# Minibinder mutations against a cupin barrel

An arginine projects from one strand of the target, a Cupin 2 conserved barrel domain-containing protein from Hyphomicrobiales. A 72-residue minibinder meets it with aspartates and a tyrosine, while pairing with another target strand nearby.

Target sequence: MAAETVTAQIPAEELEARHLEAEKRYGNFRYQKPEGVSAGKGFVALHRTDLFKAVVQIVKKGGGENNLHYHSRVDTFWMVIKGRVRFYGPNDVLIGEFGPNEGTVTPRFSRYWFESAGDEELELLQVAAYAPHAKDGGRTDVSAQRFVPGTGELYSAAEKK

Starting binder: MEYEFKLYPKEDLTDKEYKEVEKRLKKIFKKYSKENGKKFKVSESLLNNPDFIDELLDVAYDFPIKLIPKEV

The two are predicted to dock like this:
């Protein structure tokens, strides 16, 4: 789709007002691994806008595994902070195994699931990038659910401005 | 097996913010749990529902809180 040039036509006073309004919404955060995640998975919410959500998943080996699934309206950026992760596609075909500073992208409609693959608790950065005007990510599970006893402990990493 | 989510606000929530957090959580639990008399209680299968977890996470993006499920 061709890009609009509307922003080049904004009057200077209106543009300044848009700057000032946007600048009220800087979103500082500080990630720290929570102590005492007791179940298979925890989530540390970093920041969100209407375009993306950023979270760190804390995933224990043998815990918190997800179903094979896809998102019709989200590309997801994944990077390991600590530990190791294995990503799988359909029929458990290995997409890859990643350690710190390595990762993958699961684009819209790609089918995947993942698990912690190392001896350390996995700390996995997830940044979900939403298609414009998406109301949700369009998640669809395509396999029988894998049940690992566990809970989603939810934490905030937000800092005041 | 049932779980109860415990809310742990950080010290800097105002009374208004605390009330807003509780209001949003009640709406989410009503949507998924249908148990009006059991505050923040859910089945184990709901804990593994990614849509439910995503909605709870939205609160943690917006407010400095923790939500910890405890088996009951």
């Amino acid at each position: 789709m061709a890009a609009e040039t509307v922003t080049a036509q904004i009057p200077a006073e209106e543009l300044e007002a848009r700057h000032l309004e946007a600048e009220k919404r800087y979103g500082n955060f500080r990630y720290q691994k929570p102590e005492g995640v007791s179940a298979g998975k925890g989530f540390v919410a970093l920041h969100r806008t209407d375009l993306f959500k950023a979270v760190v998943q804390i995933v224990k080996k043998g815990g918190g595994e997800n179903n094979l699934h896809y998102h019709s309206r989200v590309d997801t950026f994944w990077m390991v902070i600590k530990g190791r992760v294995r990503f799988y596609g359909p029929n458990d075909v290995l997409i890859g195994e990643f350690g710190p500073n390595e990762g993958t992208v699961t684009p819209r409609f790609s089918r995947y699931w993942f698990e912690s693959a190392g001896d350390e608790e996995l700390e996995l950065l997830q940044v979900a990038a939403y298609a414009p005007h998406a109301k949700d990510g369009g998640r669809t599970d395509v396999s029988a659910q894998r049940f690992v006893p566990g809970t989603g402990e939810l934490y905030s990493a937000a800092e005041k401005k | 097996m049932e779980y109860e989510f415990k809310l742990y606000p950080k010290e800097d929530l105002t009374d208004k913010e605390y009330k807003e957090v509780e209001k949003r959580l009640k709406k989410i639990f009503k949507k998924y749990s249908k148990e009006n008399g059991k505050k923040f209680k859910v089945s184990e299968s709901l804990l593994n529902n990614p849509d439910f977890i995503d909605e709870l996470l939205d609160v943690a993006y917006d407010f400095p809180i923790k939500l910890i499920p405890k088996e009951v």

All structures here are modeled, so every effect on binding is a prediction rather than a measurement.

On binder helix 4, Asp58 and Asp62 form salt bridges with that arginine, target Arg48, and binder Tyr61 lies against it. Binder Ile53, Leu56 and Leu57 cover a hydrophobic patch formed by target Phe43 and Leu154. Binder strand 3 runs along target Gly152 to Ser156. Each mutant is made from, and compared with, the parent, meaning the best design so far.

## The strand pairing and the basic patch

The thing to know about A60H/F63N/L67V is that it greatly weakens the predicted interaction. Binder Ala60 offers only a backbone hydrogen bond to target Ser156, whereas His60 bonds to it and to the Tyr155 backbone, and rests on Leu154 and Tyr155. However, binder Asn63 and Val67 lose their hold on target Ser156 and Leu154, and binder Ile65 no longer pairs with Ser156. The loss of strand pairing probably outweighs the histidine's gains, though no single mutation can be blamed.

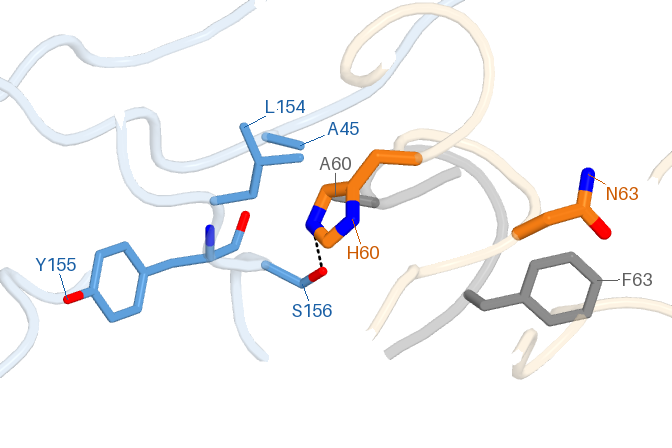
A60H and F63N, with old side chains in gray, new ones in orange, and target Ala45, Leu154, Tyr155 and Ser156 in blue. In every panel, a dashed line is a polar contact in that particular model; the text counts only contacts that most of the models share.

In the N48F/D58K/I68R mutant, the modeled interaction is much weaker. Binder Phe48 settles on target Gln145 and Phe147, which the asparagine only grazes. Binder Lys58 replaces salt bridges to target Arg48 and Lys53 with a positive charge that likely repels them. Binder Arg68 also gives up the isoleucine's contact with target Tyr155, so both helix and strand lose something.

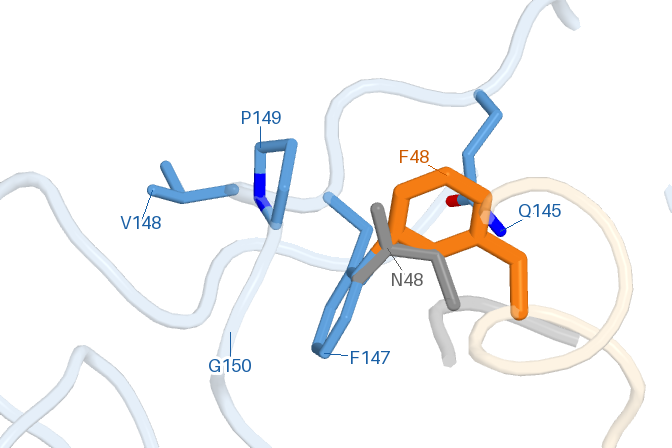
N48F beside target Gln145 and Phe147 to Gly150.

## Along helix 4

The P50Q/I53Y mutant's predicted binding parallels the parent's. Binder Gln50 leans on target Arg139 as the proline does. Binder Tyr53 keeps the isoleucine's contact with target Phe43, reaches Leu154 and Gly152, and hydrogen-bonds to the Gly152 backbone. The added contacts bring no clear benefit, and the parent stays.

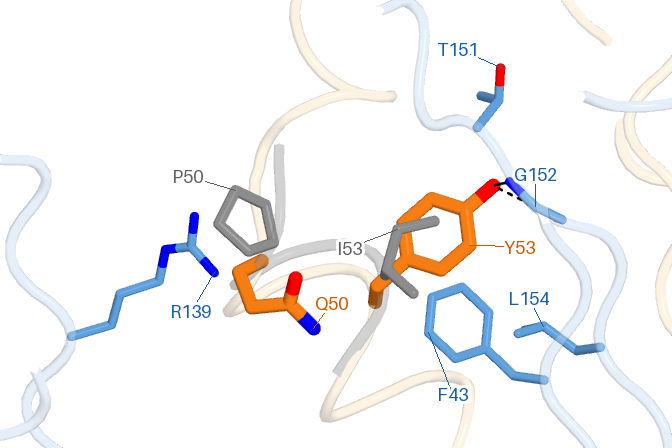
I53Y and P50Q with target Phe43, Arg139, Gly152 and Leu154.

With P50E/I53M built in, the target is expected to find the binder an essentially unchanged partner. Binder Glu50 adds a salt bridge to target Arg139 and touches Pro149, while binder Met53 leaves target Phe43 for Pro149 and Gly150. The changes may offset each other, or this end of the helix may simply be tolerant.

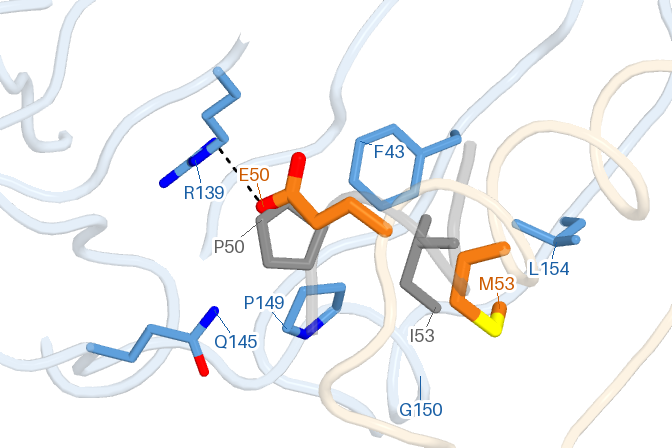
P50E and I53M with target Phe43, Arg139, Pro149 and Gly150.

E44Y/D58N leaves the computed interaction about where it is. Binder Tyr44 rests on target Pro149, which the glutamate scarcely reaches. Binder Asn58 exchanges the salt bridges to target Arg48 and Lys53 for hydrogen bonds, suggesting that a neutral acceptor can stand in for the carboxylate.

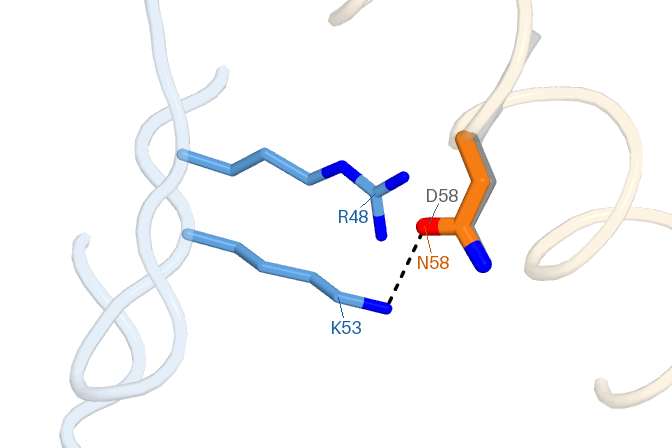
D58N facing target Arg48 and Lys53.

In the D12S/A60F/Y61Q mutant, predicted binding falls sharply. No reliable placement of the binder emerges, so the new contacts are unknown. In the parent, Tyr61 spans target Ala45, His47, Arg48, Lys53 and Ala54, a surface that glutamine probably cannot cover. Crowding by binder Phe60 is also possible, while the replaced Asp12 only brushes target Lys160.

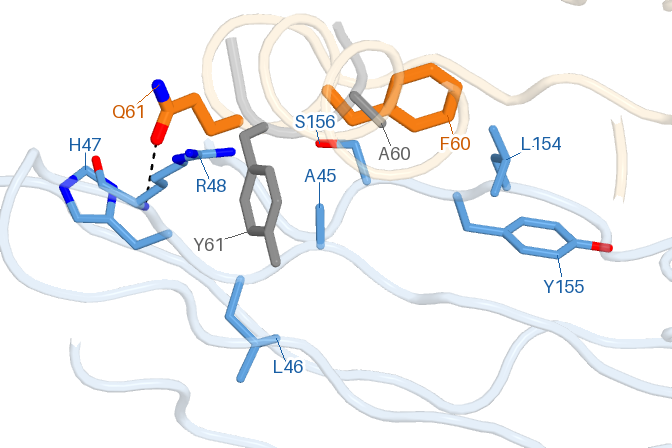
Y61Q and A60F with target Ala45 to Arg48 and Leu154 to Ser156.

## Around target Leu154 and Arg139

The K66T/L67P mutant's modeled binding falls far below the parent's. Binder Thr66 still touches target Tyr155, and binder Pro67 still touches target Leu154. Proline has no amide hydrogen, however, and the backbone bond from position 67 to Leu154 disappears, along with that from binder Ile65 to target Ser156. Side-chain contact seems a poor substitute for strand pairing.

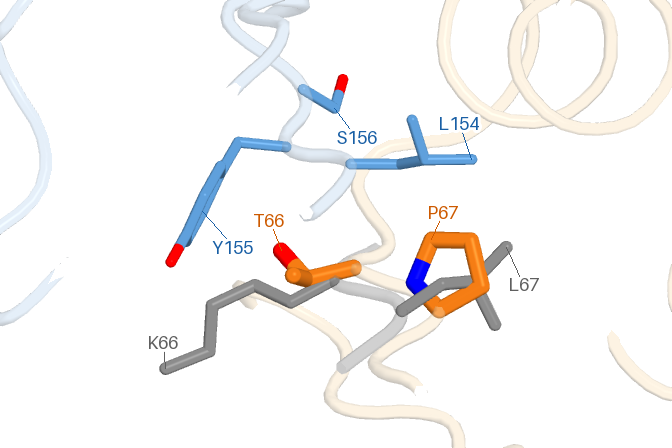
K66T and L67P along target Leu154, Tyr155 and Ser156.

If L57N/K66L is introduced, the target is predicted to find the binder a far looser partner. The model settles on no dependable pose. In the parent, Leu57 covers target Phe43 and Leu154, and binder Lys66 lies along target Tyr155. A polar amide on that hydrophobic patch is a plausible cause, but its effect cannot be separated from K66L.

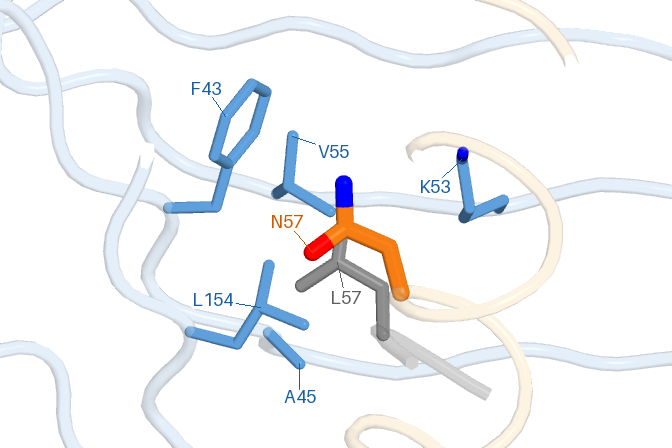
L57N with target Phe43, Ala45, Val55 and Leu154.

The point about K26S/P50Q is that it leaves the predicted interaction essentially alone. Binder position 26 has no lasting contact as either lysine or serine, and Gln50 again takes the proline's place against target Arg139. The starting design is still the parent.

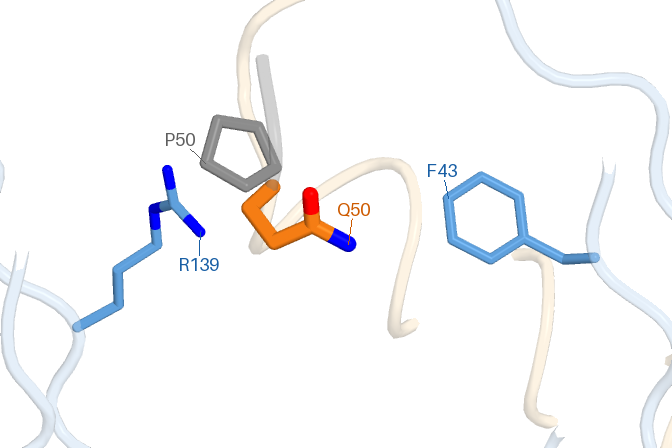
P50Q near target Phe43 and Arg139.

In the E11R/A60L mutant, the modeled interaction is strengthened, and this design becomes the parent. Binder Leu60 lies across target Leu154, Tyr155 and Ser156, where alanine supplies only a backbone hydrogen bond. Binder Arg11 just reaches target Glu159, and binder Lys10 gains hydrogen bonds to target Ser156 and Ala157. In exchange, binder Phe63 loses its bond to Ser156, and binder Tyr61 moves off target Ala54. Leucine plausibly fills space without disturbing the paired strands, although E11R may share the credit.

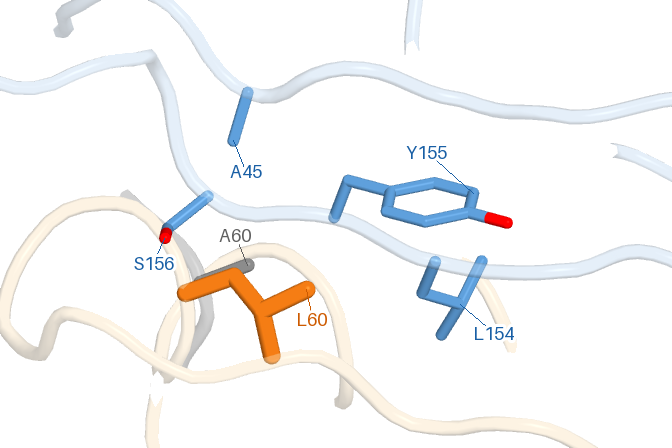
A60L with target Ala45, Leu154, Tyr155 and Ser156.

## The helix face from target Phe43 to Arg48

The D54E/Y61K mutant's computed binding badly underperforms the new parent's, and its pose is uncertain. In the parent, Asp54 forms a salt bridge with target Lys53, and binder Tyr61 covers target Ala45 to Arg48 and Val55. D54E preserves the charge, so suspicion falls mainly on Y61K, which removes the ring and would put a cation near Arg48.

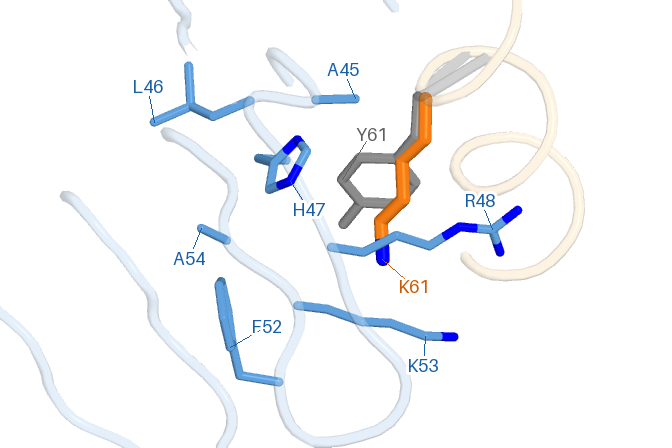
Y61K, laid onto the parent's pose, with target Ala45 to Arg48 and Phe52 to Ala54.

Given K10Q/P50Q/I53Y, the target is expected to find much the same partner, and the parent is kept. Binder Tyr53 again extends from target Phe43 to Gly152 and Leu154, and binder Gln50 stays on target Arg139. Binder Gln10 retains the lysine's bond to the target Ser156 backbone but drops those to its side chain and to Ala157, possibly cancelling a gain elsewhere.

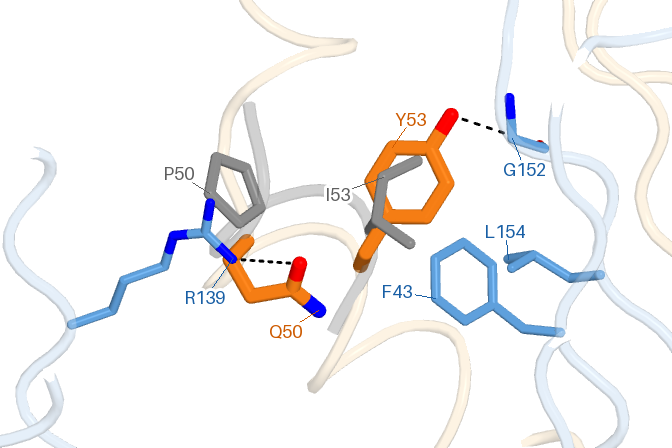
I53Y and P50Q beside target Phe43, Arg139, Gly152 and Leu154.

L56I/D58W/P64N severely weakens the predicted interaction and leaves no trustworthy pose. Tryptophan cannot reproduce binder Asp58's salt bridges to target Arg48 and Lys53. A beta-branched isoleucine may also fit the helix less well than binder Leu56, which rests on target Leu154. Binder Pro64 makes little contact but could help shape the loop before strand 3.

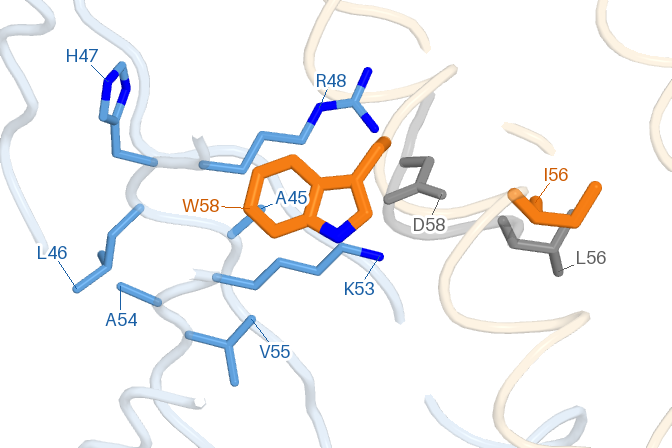
D58W and L56I with target Ala45 to Arg48 and Lys53 to Val55.

In the N48L/D58W/Y61Q mutant, the computed interaction is weakened. Binder Trp58 spreads over target Arg48, Thr49 and Asp50 at the cost of the salt bridges. Binder Gln61 touches Arg48 and bonds to its backbone but abandons the rest of the tyrosine's footprint. Binder Leu48 shifts from target Pro149 to Gln145 and Phe147, and binder Tyr3, Glu44 and Leu47 also gather on Phe147, which may soften the loss.

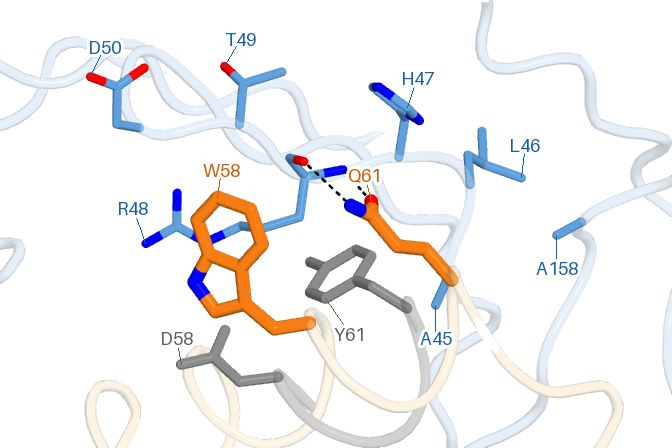
Y61Q and D58W along target Ala45 to Asp50.

The N48I/Y61H mutant's predicted binding trails the parent's by a wide margin. Binder His61 keeps contact with target Ala45 to Arg48 and bonds to the His47 backbone, but no longer reaches Val55. Binder Ile48 leaves target Pro149 and only skims Gln145. The smaller, more polar ring may suit this surface poorly, though such modest contact changes do not fully explain the drop.

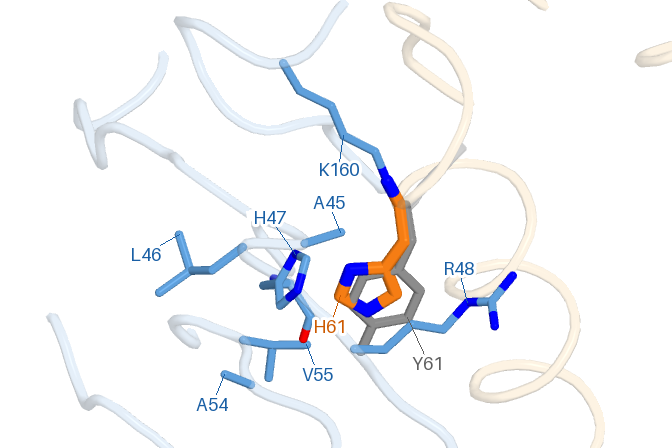
Y61H with target Ala45 to Arg48, Ala54 and Val55.

If D54Q/L56V/Y61H is introduced, the binder is modeled as a much looser partner, with no convincing placement. Besides replacing the tyrosine, it neutralizes binder Asp54, which pairs with target Lys53, and shortens binder Leu56 over target Leu154. Any of these could contribute.

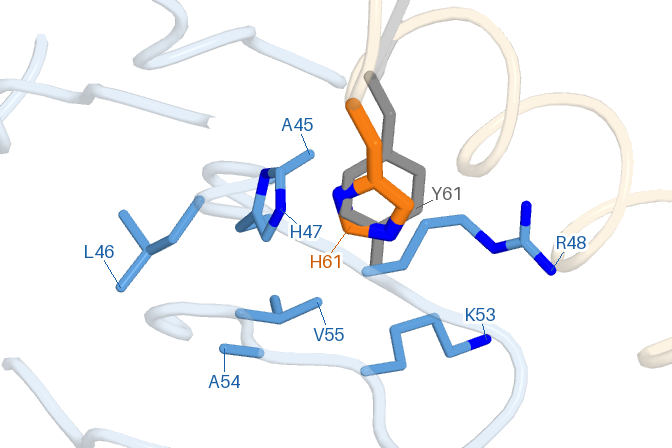
Y61H with target Ala45 to Arg48 and Lys53 to Val55.

The thing to know about K34G/P50Q/I53Y is that it strengthens the predicted interaction, so these mutations are carried forward. Binder Tyr53 adds contact with target Gly152 and Leu154, plus the Gly152 backbone bond, while binder Gln50 remains on target Arg139. Binder position 34 has no steady contact before or after. Since P50Q/I53Y gives no clear gain in earlier mutants, the contacts alone do not explain this one. The loop glycine may help indirectly.

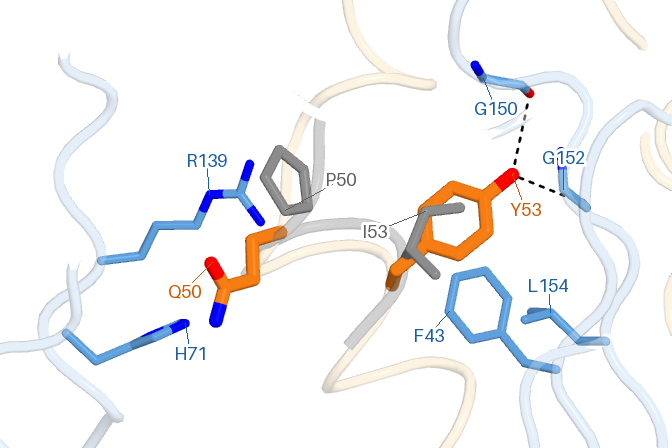
I53Y and P50Q among target Phe43, Arg139, Gly150, Gly152 and Leu154.

## The whole interface

The best design carries E11R/K34G/P50Q/I53Y/A60L. It is predicted to bind far better than the starting design, with a confidently modeled interface.

Final binder: MEYEFKLYPKRDLTDKEYKEVEKRLKKIFKKYSGENGKKFKVSESLLNNQDFYDELLDVLYDFPIKLIPKEV

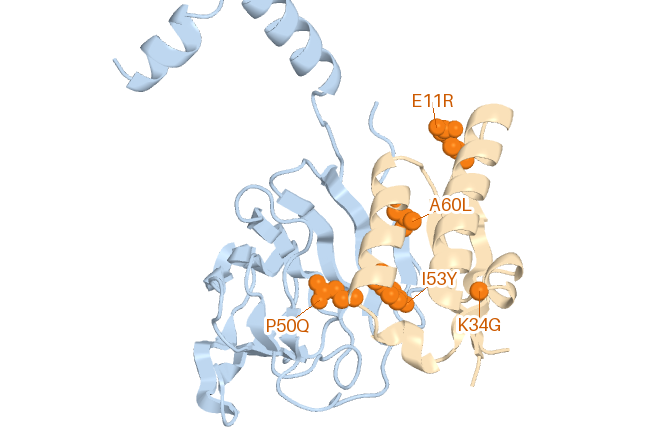
The final complex, with the target in pale blue, the binder in pale orange and the side chains that differ from the start as orange spheres.

The predictions favor a binder whose Ile65 and Leu67 pair backbone to backbone with target Ser156 and Leu154, with leucines at binder positions 56, 57 and 60 gathered around target Leu154. They favor tyrosine at binder position 61, across target Ala45 to Arg48 and Val55, and aspartates at binder 58 and 62 facing Arg48, although asparagine appears acceptable at 58. Binder positions 50 and 53 are more permissive, with glutamine and tyrosine in the best combination.

Because the mutations come in groups, the warnings are inferences. The models disfavor proline or other changes that unpair strand 3, a polar residue at binder position 57, lysine or tryptophan at 58, aromatic rings at 60, and glutamine, lysine or histidine in place of Tyr61.